Designing a nanobody against a Roseomonas rosea methyltransferase

The target is an FkbM-family methyltransferase from Roseomonas rosea, possibly a single domain of it: MLSNTALLNIESGWRGINVDLDSRYVDRLREARPDDISVCCAIGAADGEIEAVIFEEGAFNTIDADRQARFTATKSSGERRIVPVRTIPSLLDEYLPAGQEIGFLNLDVEGVDFAALNANDWKQYRPKVIAVETHAFDLHNPKGNDVFNLLVSQGYRLRAQMLVTSIFSL

The starting binder is a nanobody, numbered sequentially along its chain rather than by an antibody scheme: EVQLVESGGGVVQPGGSLRLSCVASRIIDGISTMAWYRQTPGNQRDWLATIYKNGSTSYADSVKGRFTVSRDNAKNTVYLQMNSLRPEDTALYYCRDHRYDYWGQGTLVTVSS

Predicted complex (target, then binder):
Amino acid sequence: MLSNTALLNIESGWRGINVDLDSRYVDRLREARPDDISVCCAIGAADGEIEAVIFEEGAFNTIDADRQARFTATKSSGERRIVPVRTIPSLLDEYLPAGQEIGFLNLDVEGVDFAALNANDWKQYRPKVIAVETHAFDLHNPKGNDVFNLLVSQGYRLRAQMLVTSIFSL
Amino acid sequence: EVQLVESGGGVVQPGGSLRLSCVASRIIDGISTMAWYRQTPGNQRDWLATIYKNGSTSYADSVKGRFTVSRDNAKNTVYLQMNSLRPEDTALYYCRDHRYDYWGQGTLVTVSS
């Protein structure tokens, strides 16, 4: 199952900022977790708008052109829509309470993870823990991965690795 | 620091309507995401409605179709239009600023037959 959700951890009384490009999932989150902020947009390298394909199953939704082509070939029901795009710092500038630390960032934005992380303001927003999908990650050659290199350059260390999910911490 | 003041509460009969206001002061960048809650004695606050800066809204099932949240950014004010009021809507009504996690003092709504 693929996920379009970027989440902040709500453990220990923290509230979340949830982002998904599928309005159906955002509506559910707003009802189930009204104390969170839940935003319907894509996450990317710059604020703006982008064309996205929205599938009935939701898990295939993406703004990555290569992923769109693969999912379109296997699914006939995708709908093209113009959706807003926000950067991580743009969302945090608007929604993160003043002085609030970020305990956990879970980023799974379906092939745009590097672009989203690279656009972050690392001087201002430094999540303690980052969980992120690392495409084509080779555990025997981690320096071949752009997300790994970016996060290490920002002072993070890889703490755990599943097949597609890497967990980094300061 | 942001201050939130709710007003517009009162006593109404079942089926009646009220319009609540929440005025925010000392806001530097204008109001952002705002929400309405209500509370009966001895209970936790229940979420009712949220309005985001871009105008999108969400509602609890218990008030969907009867309550409407709106905003006036020039006045730093959010509103809750409450229609078809029922005795179970009797509560203290609060607004909340999600960015700074501030709450108002509340305004009392009493729906009695």

Every structure shown here, and every gain, loss or tie in binding, is a computational estimate rather than a measurement.

1. Problem: Is the variant with R96Y, in the binder's CDR3, predicted to bind the target less or more avidly than the starting design?

Solution: Far less avidly. The binder's Arg96 forms a salt bridge with Asp35 in a target loop, although it also lies near the like charge of the target's Arg15. With tyrosine, no reliable binding pose emerges. A neutral ring cannot replace the ion pair, which probably matters more than any repulsion relieved. The starting design remains the incumbent, the best design so far.

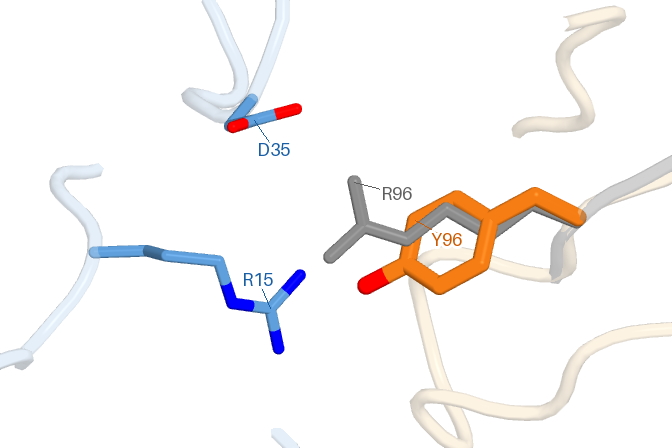
R96Y is overlaid on the earlier design's pose near Arg15 and Asp35, with the old side chain gray, the new one orange and target residues blue. Throughout, dashed lines are the polar contacts of just the one model drawn; only those that persist from model to model count as bonds in the text.

2. Problem: Suppose S56Y is introduced in CDR2. What happens to predicted binding?

Solution: It decreases sharply. The binder's Ser56 only grazes Arg30, on a target helix, and the tyrosine variant has no convincing placement on the target. The large ring may be hard to accommodate, though without a trustworthy pose that is a guess. Serine stays.

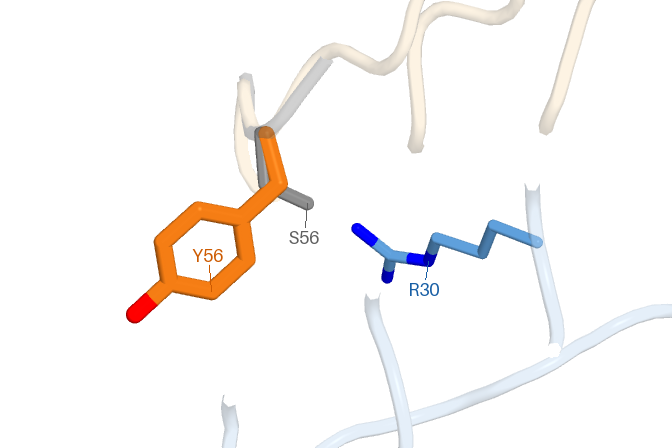
S56Y is overlaid on the earlier design's pose beside the target's Arg30.

3. Problem: Does S56N, at the same CDR2 position, improve predicted binding?

Solution: No, it is far worse. The light touch of Ser56 on the target's Arg30 again gives way to a complex that cannot be modelled with confidence. Asparagine is much smaller than tyrosine, so bulk alone is unlikely to account for both results, and the contacts offer no explanation. The incumbent is unchanged.

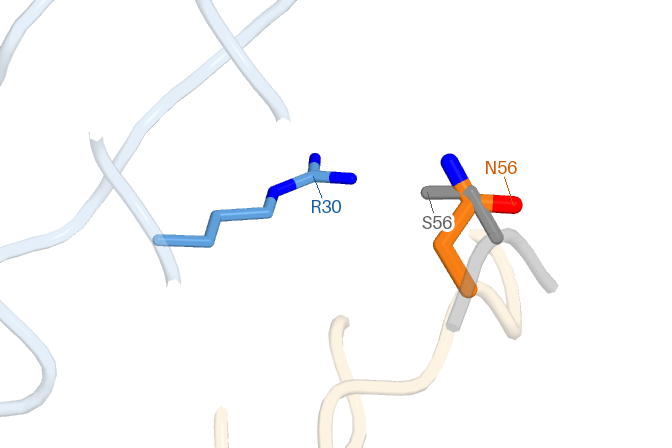
S56N is shown with the target's Arg30.

4. Problem: Is the S56D variant, in CDR2, expected to bind less or more avidly than the incumbent?

Solution: More avidly. Where serine scarcely reaches the target's Arg30, the binder's Asp56 forms a salt bridge with it. Aspartate is close to asparagine in size and shape but carries a negative charge, so the benefit most likely comes from pairing with the positive arginine. S56D is carried forward.

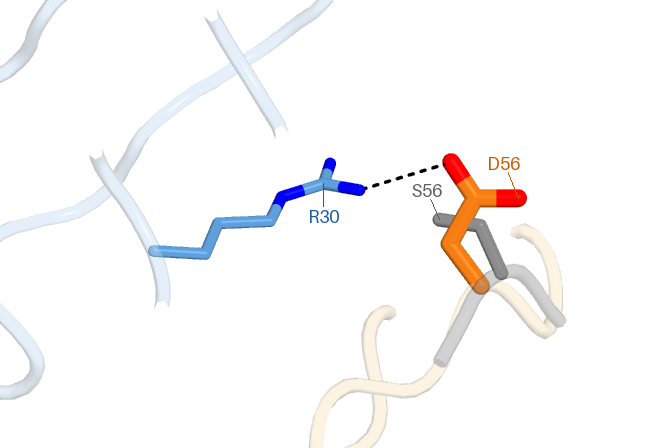
S56D is shown with the target's Arg30.

5. Problem: The mutation Y52F is made in CDR2. How does modelled binding respond?

Solution: It falls steeply. The binder's Tyr52 rests against the target's Arg30, Ile37, Ser38 and Tyr95, and hydrogen-bonds to Arg30 and the backbone of Ser38. Phenylalanine keeps the ring and lacks only the hydroxyl, yet it yields no dependable pose. The hydroxyl's hydrogen bonding therefore appears central to holding the binder in place. Tyr52 stays.

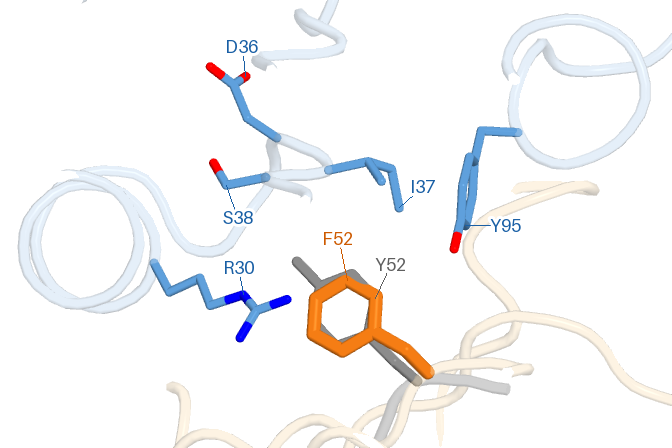
Y52F is shown among the target's Arg30, Asp36, Ile37, Ser38 and Tyr95.

6. Problem: Does Y52I, in CDR2, make the binder grip the target better in the prediction?

Solution: No, it binds far worse. Isoleucine is hydrophobic but has neither the flat ring that Tyr52 sets against the target nor the hydroxyl that reaches Arg30 and Ser38. No credible pose is found. Together with the phenylalanine result, this suggests that nonpolar contact is not enough here. The S56D design remains the incumbent.

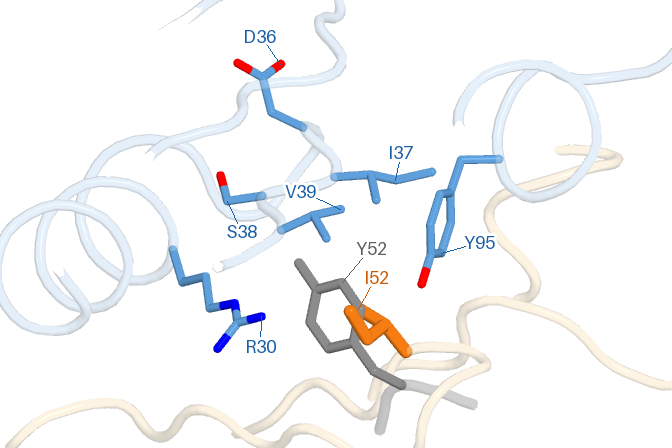
Y52I is shown among the target's Arg30, Asp36, Ile37, Ser38, Val39 and Tyr95.

7. Problem: With R99K in CDR3, is the binder predicted to hold the target less or more avidly than the incumbent?

Solution: More avidly. In the incumbent, the binder's Arg99 hydrogen-bonds to the backbone of the target's Asp93. Lys99 bonds to the backbones of both Asp93 and Glu94 and lies along Glu94, Tyr95, Leu96 and Pro97, where a helix runs into a loop. The binder's Tyr100 also gains contact with Pro97. Exposed carbonyl oxygens at the end of a helix suit a positive group, and lysine's slimmer tip seems to fit better than arginine's broad one. R99K joins S56D.

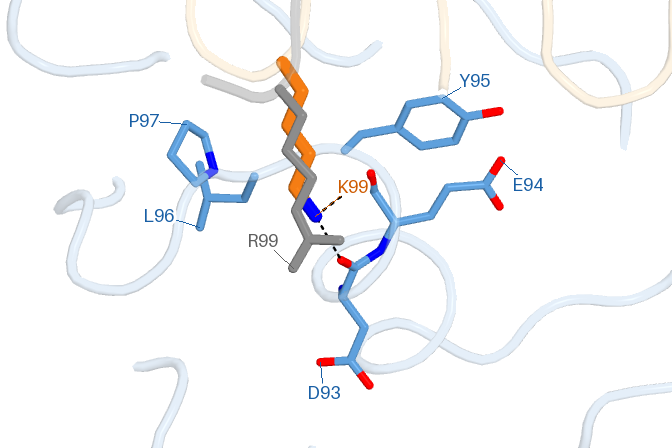
R99K is shown beside the target's Asp93, Glu94, Tyr95, Leu96 and Pro97.

8. Problem: If D101W is introduced in CDR3, what is the computed effect on binding?

Solution: Binding stays about the same. The binder's Asp101 only brushes Arg15, on a target strand, whereas Trp101 leans against it, as aromatic rings often do with arginine. Meanwhile the binder's Tyr100 loses its contact with the target's Pro97. The gain and the loss may cancel, and the mutation is not adopted.

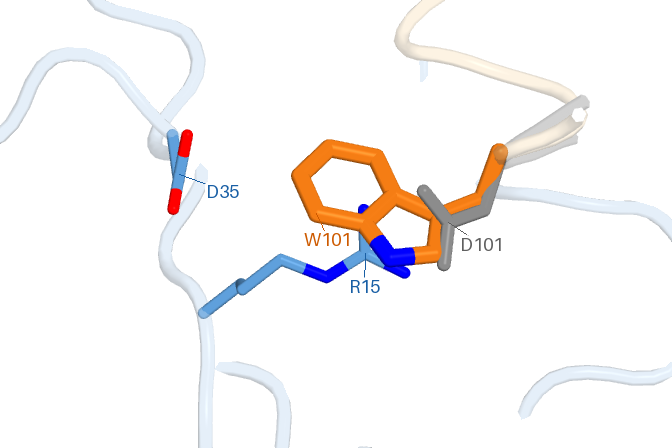
D101W is shown with the target's Arg15 and Asp35.

9. Problem: Does S32K, in CDR1, raise predicted affinity?

Solution: No, it lowers it. The binder's Ser32 makes only glancing contact with the target's Glu94, and Lys32 does no more, forming no salt bridge despite its opposite charge. The contact between the binder's Tyr100 and the target's Pro97 also disappears, which may contribute to the decline. An opposite charge nearby is no guarantee of an ion pair. Ser32 stays.

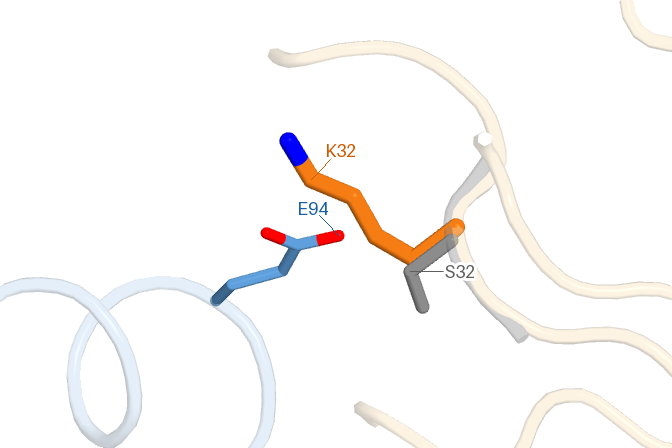
S32K is shown with the target's Glu94.

10. Problem: Is the variant with S58G, in CDR2, modelled as binding less or more avidly than the incumbent?

Solution: Less avidly. The binder's Ser58 sits against the target's Arg30, and glycine, with no side chain, hardly meets it. The binder's framework Trp47 picks up a contact with Arg30, but this apparently does not compensate. Glycine may also loosen the backbone. Ser58 is retained.

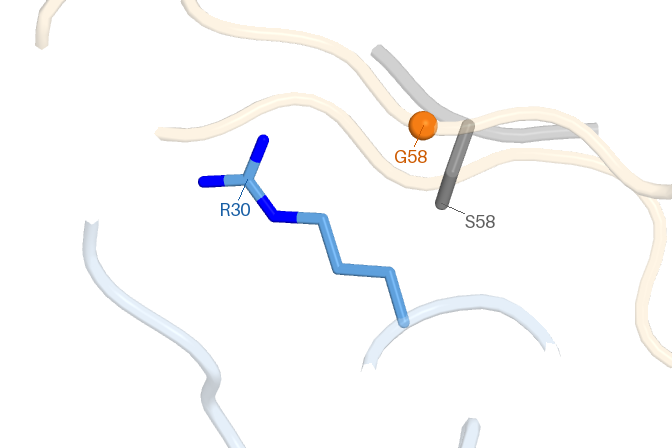
S58G is shown with the target's Arg30.

11. Problem: Suppose K99L is made in CDR3. What happens to expected binding?

Solution: It decreases. Leucine cannot make the hydrogen bonds that Lys99 makes to the backbones of the target's Asp93 and Glu94, and of the stretch from Glu94 to Pro97 it contacts only Tyr95. The binder's Tyr100 also comes away from Pro97. A shorter, branched, nonpolar side chain seems to lack both the reach and the polar tip this site favors. Lys99 stays.

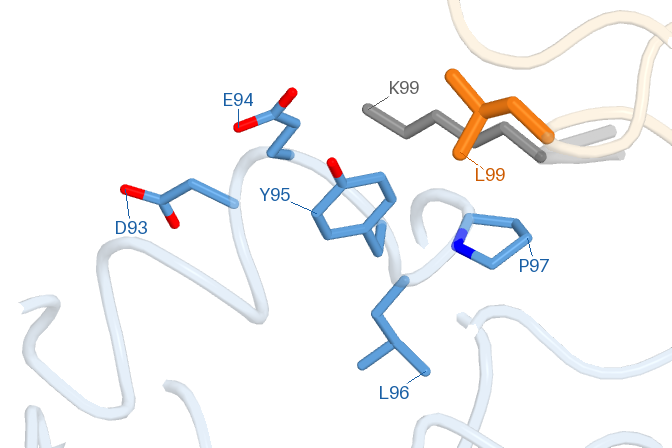
K99L is shown beside the target's Asp93, Glu94, Tyr95, Leu96 and Pro97.

12. Problem: Does K99M, in CDR3, strengthen predicted binding?

Solution: No, it weakens it. Methionine is long and unbranched like lysine, and it keeps the contacts with the target's Glu94, Tyr95, Leu96 and Pro97. It loses both hydrogen bonds to the target backbone, however, and the binder's Tyr100 again leaves Pro97. Shape alone appears insufficient, which points to lysine's charged amino group as an important part of its advantage. The incumbent is unchanged.

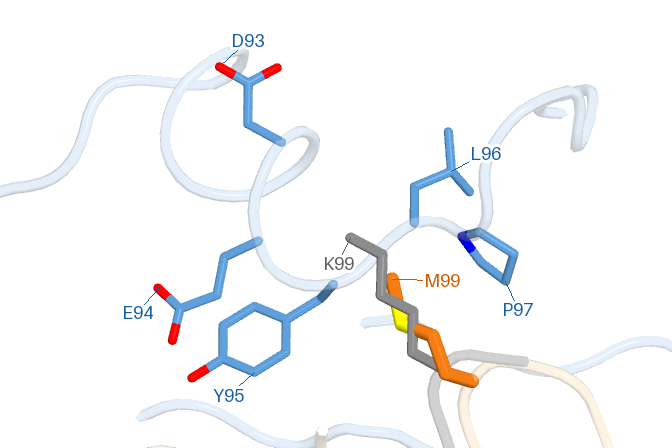
K99M is shown beside the target's Asp93, Glu94, Tyr95, Leu96 and Pro97.

13. Problem: Is the R96M variant, in CDR3, computed to bind less or more avidly than the incumbent?

Solution: Far less avidly. Methionine removes the like-charge pairing with the target's Arg15, which it only skims, but forfeits the salt bridge to Asp35. Other CDR3 contacts go too: the binder's His98 loses its backbone hydrogen bond to Arg15, and Lys99 loses both its hydrogen bond and its packing with the target's Glu94. Since tyrosine also fares badly here, the ion pair plausibly anchors the whole loop. Arg96 stays.

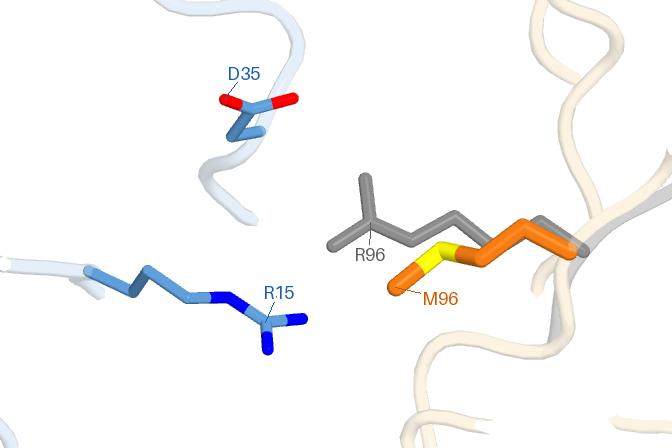
R96M is shown with the target's Arg15 and Asp35.

14. Problem: The mutation T50W is introduced in CDR2. Which way does predicted binding move?

Solution: It drops sharply. The binder's Thr50 has no consistent contact with the target, while Trp50 hydrogen-bonds to the backbones of Pro34, Asp35 and Asp36 and presses on Asp35 and Ile37. The binder's His98 and Lys99 also find new hydrogen bonds to the target backbone, at Tyr95 for the former and at Leu96 and Ala98 for the latter. But the binder's Arg96 moves away from Arg15 and loses its salt bridge to Asp35, and its Trp47 loses contact with the target's Glu31. The bulky ring seems to shift the interface, giving up a key ion pair for contacts that do not repay it. Thr50 is kept.

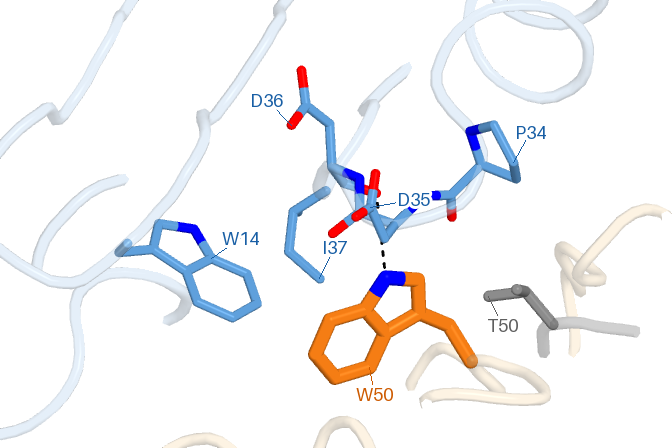
T50W is shown with the target's Trp14, Pro34, Asp35, Asp36 and Ile37.

15. Problem: Does H98L, in CDR3, make the binder bind better in the prediction?

Solution: Yes, binding goes up. The binder's His98 touches the target's Asp35 and Ile37 and hydrogen-bonds through its own backbone to Arg15. Leu98 keeps that bond, which needs no particular side chain, and still packs against Ile37. Its contact with Asp35 goes, as does that of the binder's Thr33 with Ile37. A count of contacts would not explain the gain, but nonpolar leucine may be a better partner for isoleucine than polar histidine is. H98L is carried forward.

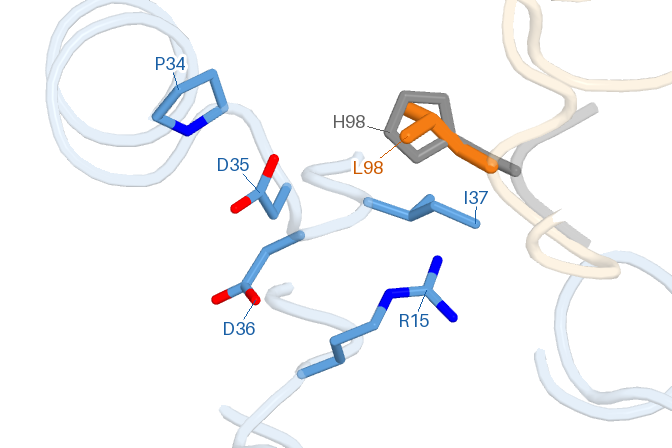
H98L is shown with the target's Arg15, Pro34, Asp35, Asp36 and Ile37.

The best design overall carries S56D/H98L/R99K. It is predicted to bind far better than the starting design, with a confidently modelled interface: EVQLVESGGGVVQPGGSLRLSCVASRIIDGISTMAWYRQTPGNQRDWLATIYKNGDTSYADSVKGRFTVSRDNAKNTVYLQMNSLRPEDTALYYCRDLKYDYWGQGTLVTVSS

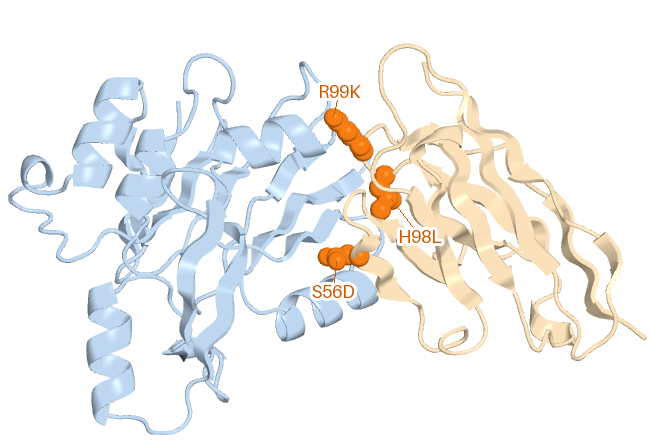
The final complex is shown with the target in pale blue, the binder in pale orange and the side chains changed by S56D/H98L/R99K as orange spheres.

What does this target want from a binder? The predictions favor two anchors present from the start: arginine at binder position 96, paired with the target's Asp35, and tyrosine at position 52, whose hydroxyl reaches the backbone of the target's Ser38. Around the target's Arg30 they favor a negative aspartate at position 56 and serine over glycine at 58. In CDR3 they favor leucine at 98, against the target's Ile37, and lysine at 99, running along the target's Glu94 to Pro97 and hydrogen-bonding to the backbone at the helix end.

The binder's framework also takes part in the modelled interface, with Tyr37 bonding to the target's Asp35, Trp47 resting on Glu31 and Pro34, and Lys64 pairing with Glu31, though none of these is tested by mutation. Position 101 tolerates tryptophan without a predicted gain.

The predictions argue against uncharged replacements at 96 or 99, losing the hydroxyl at 52, tyrosine or asparagine at 56, lysine at 32, and a bulky residue such as tryptophan at 50, whose new contacts come at the expense of the salt bridge to the target's Asp35.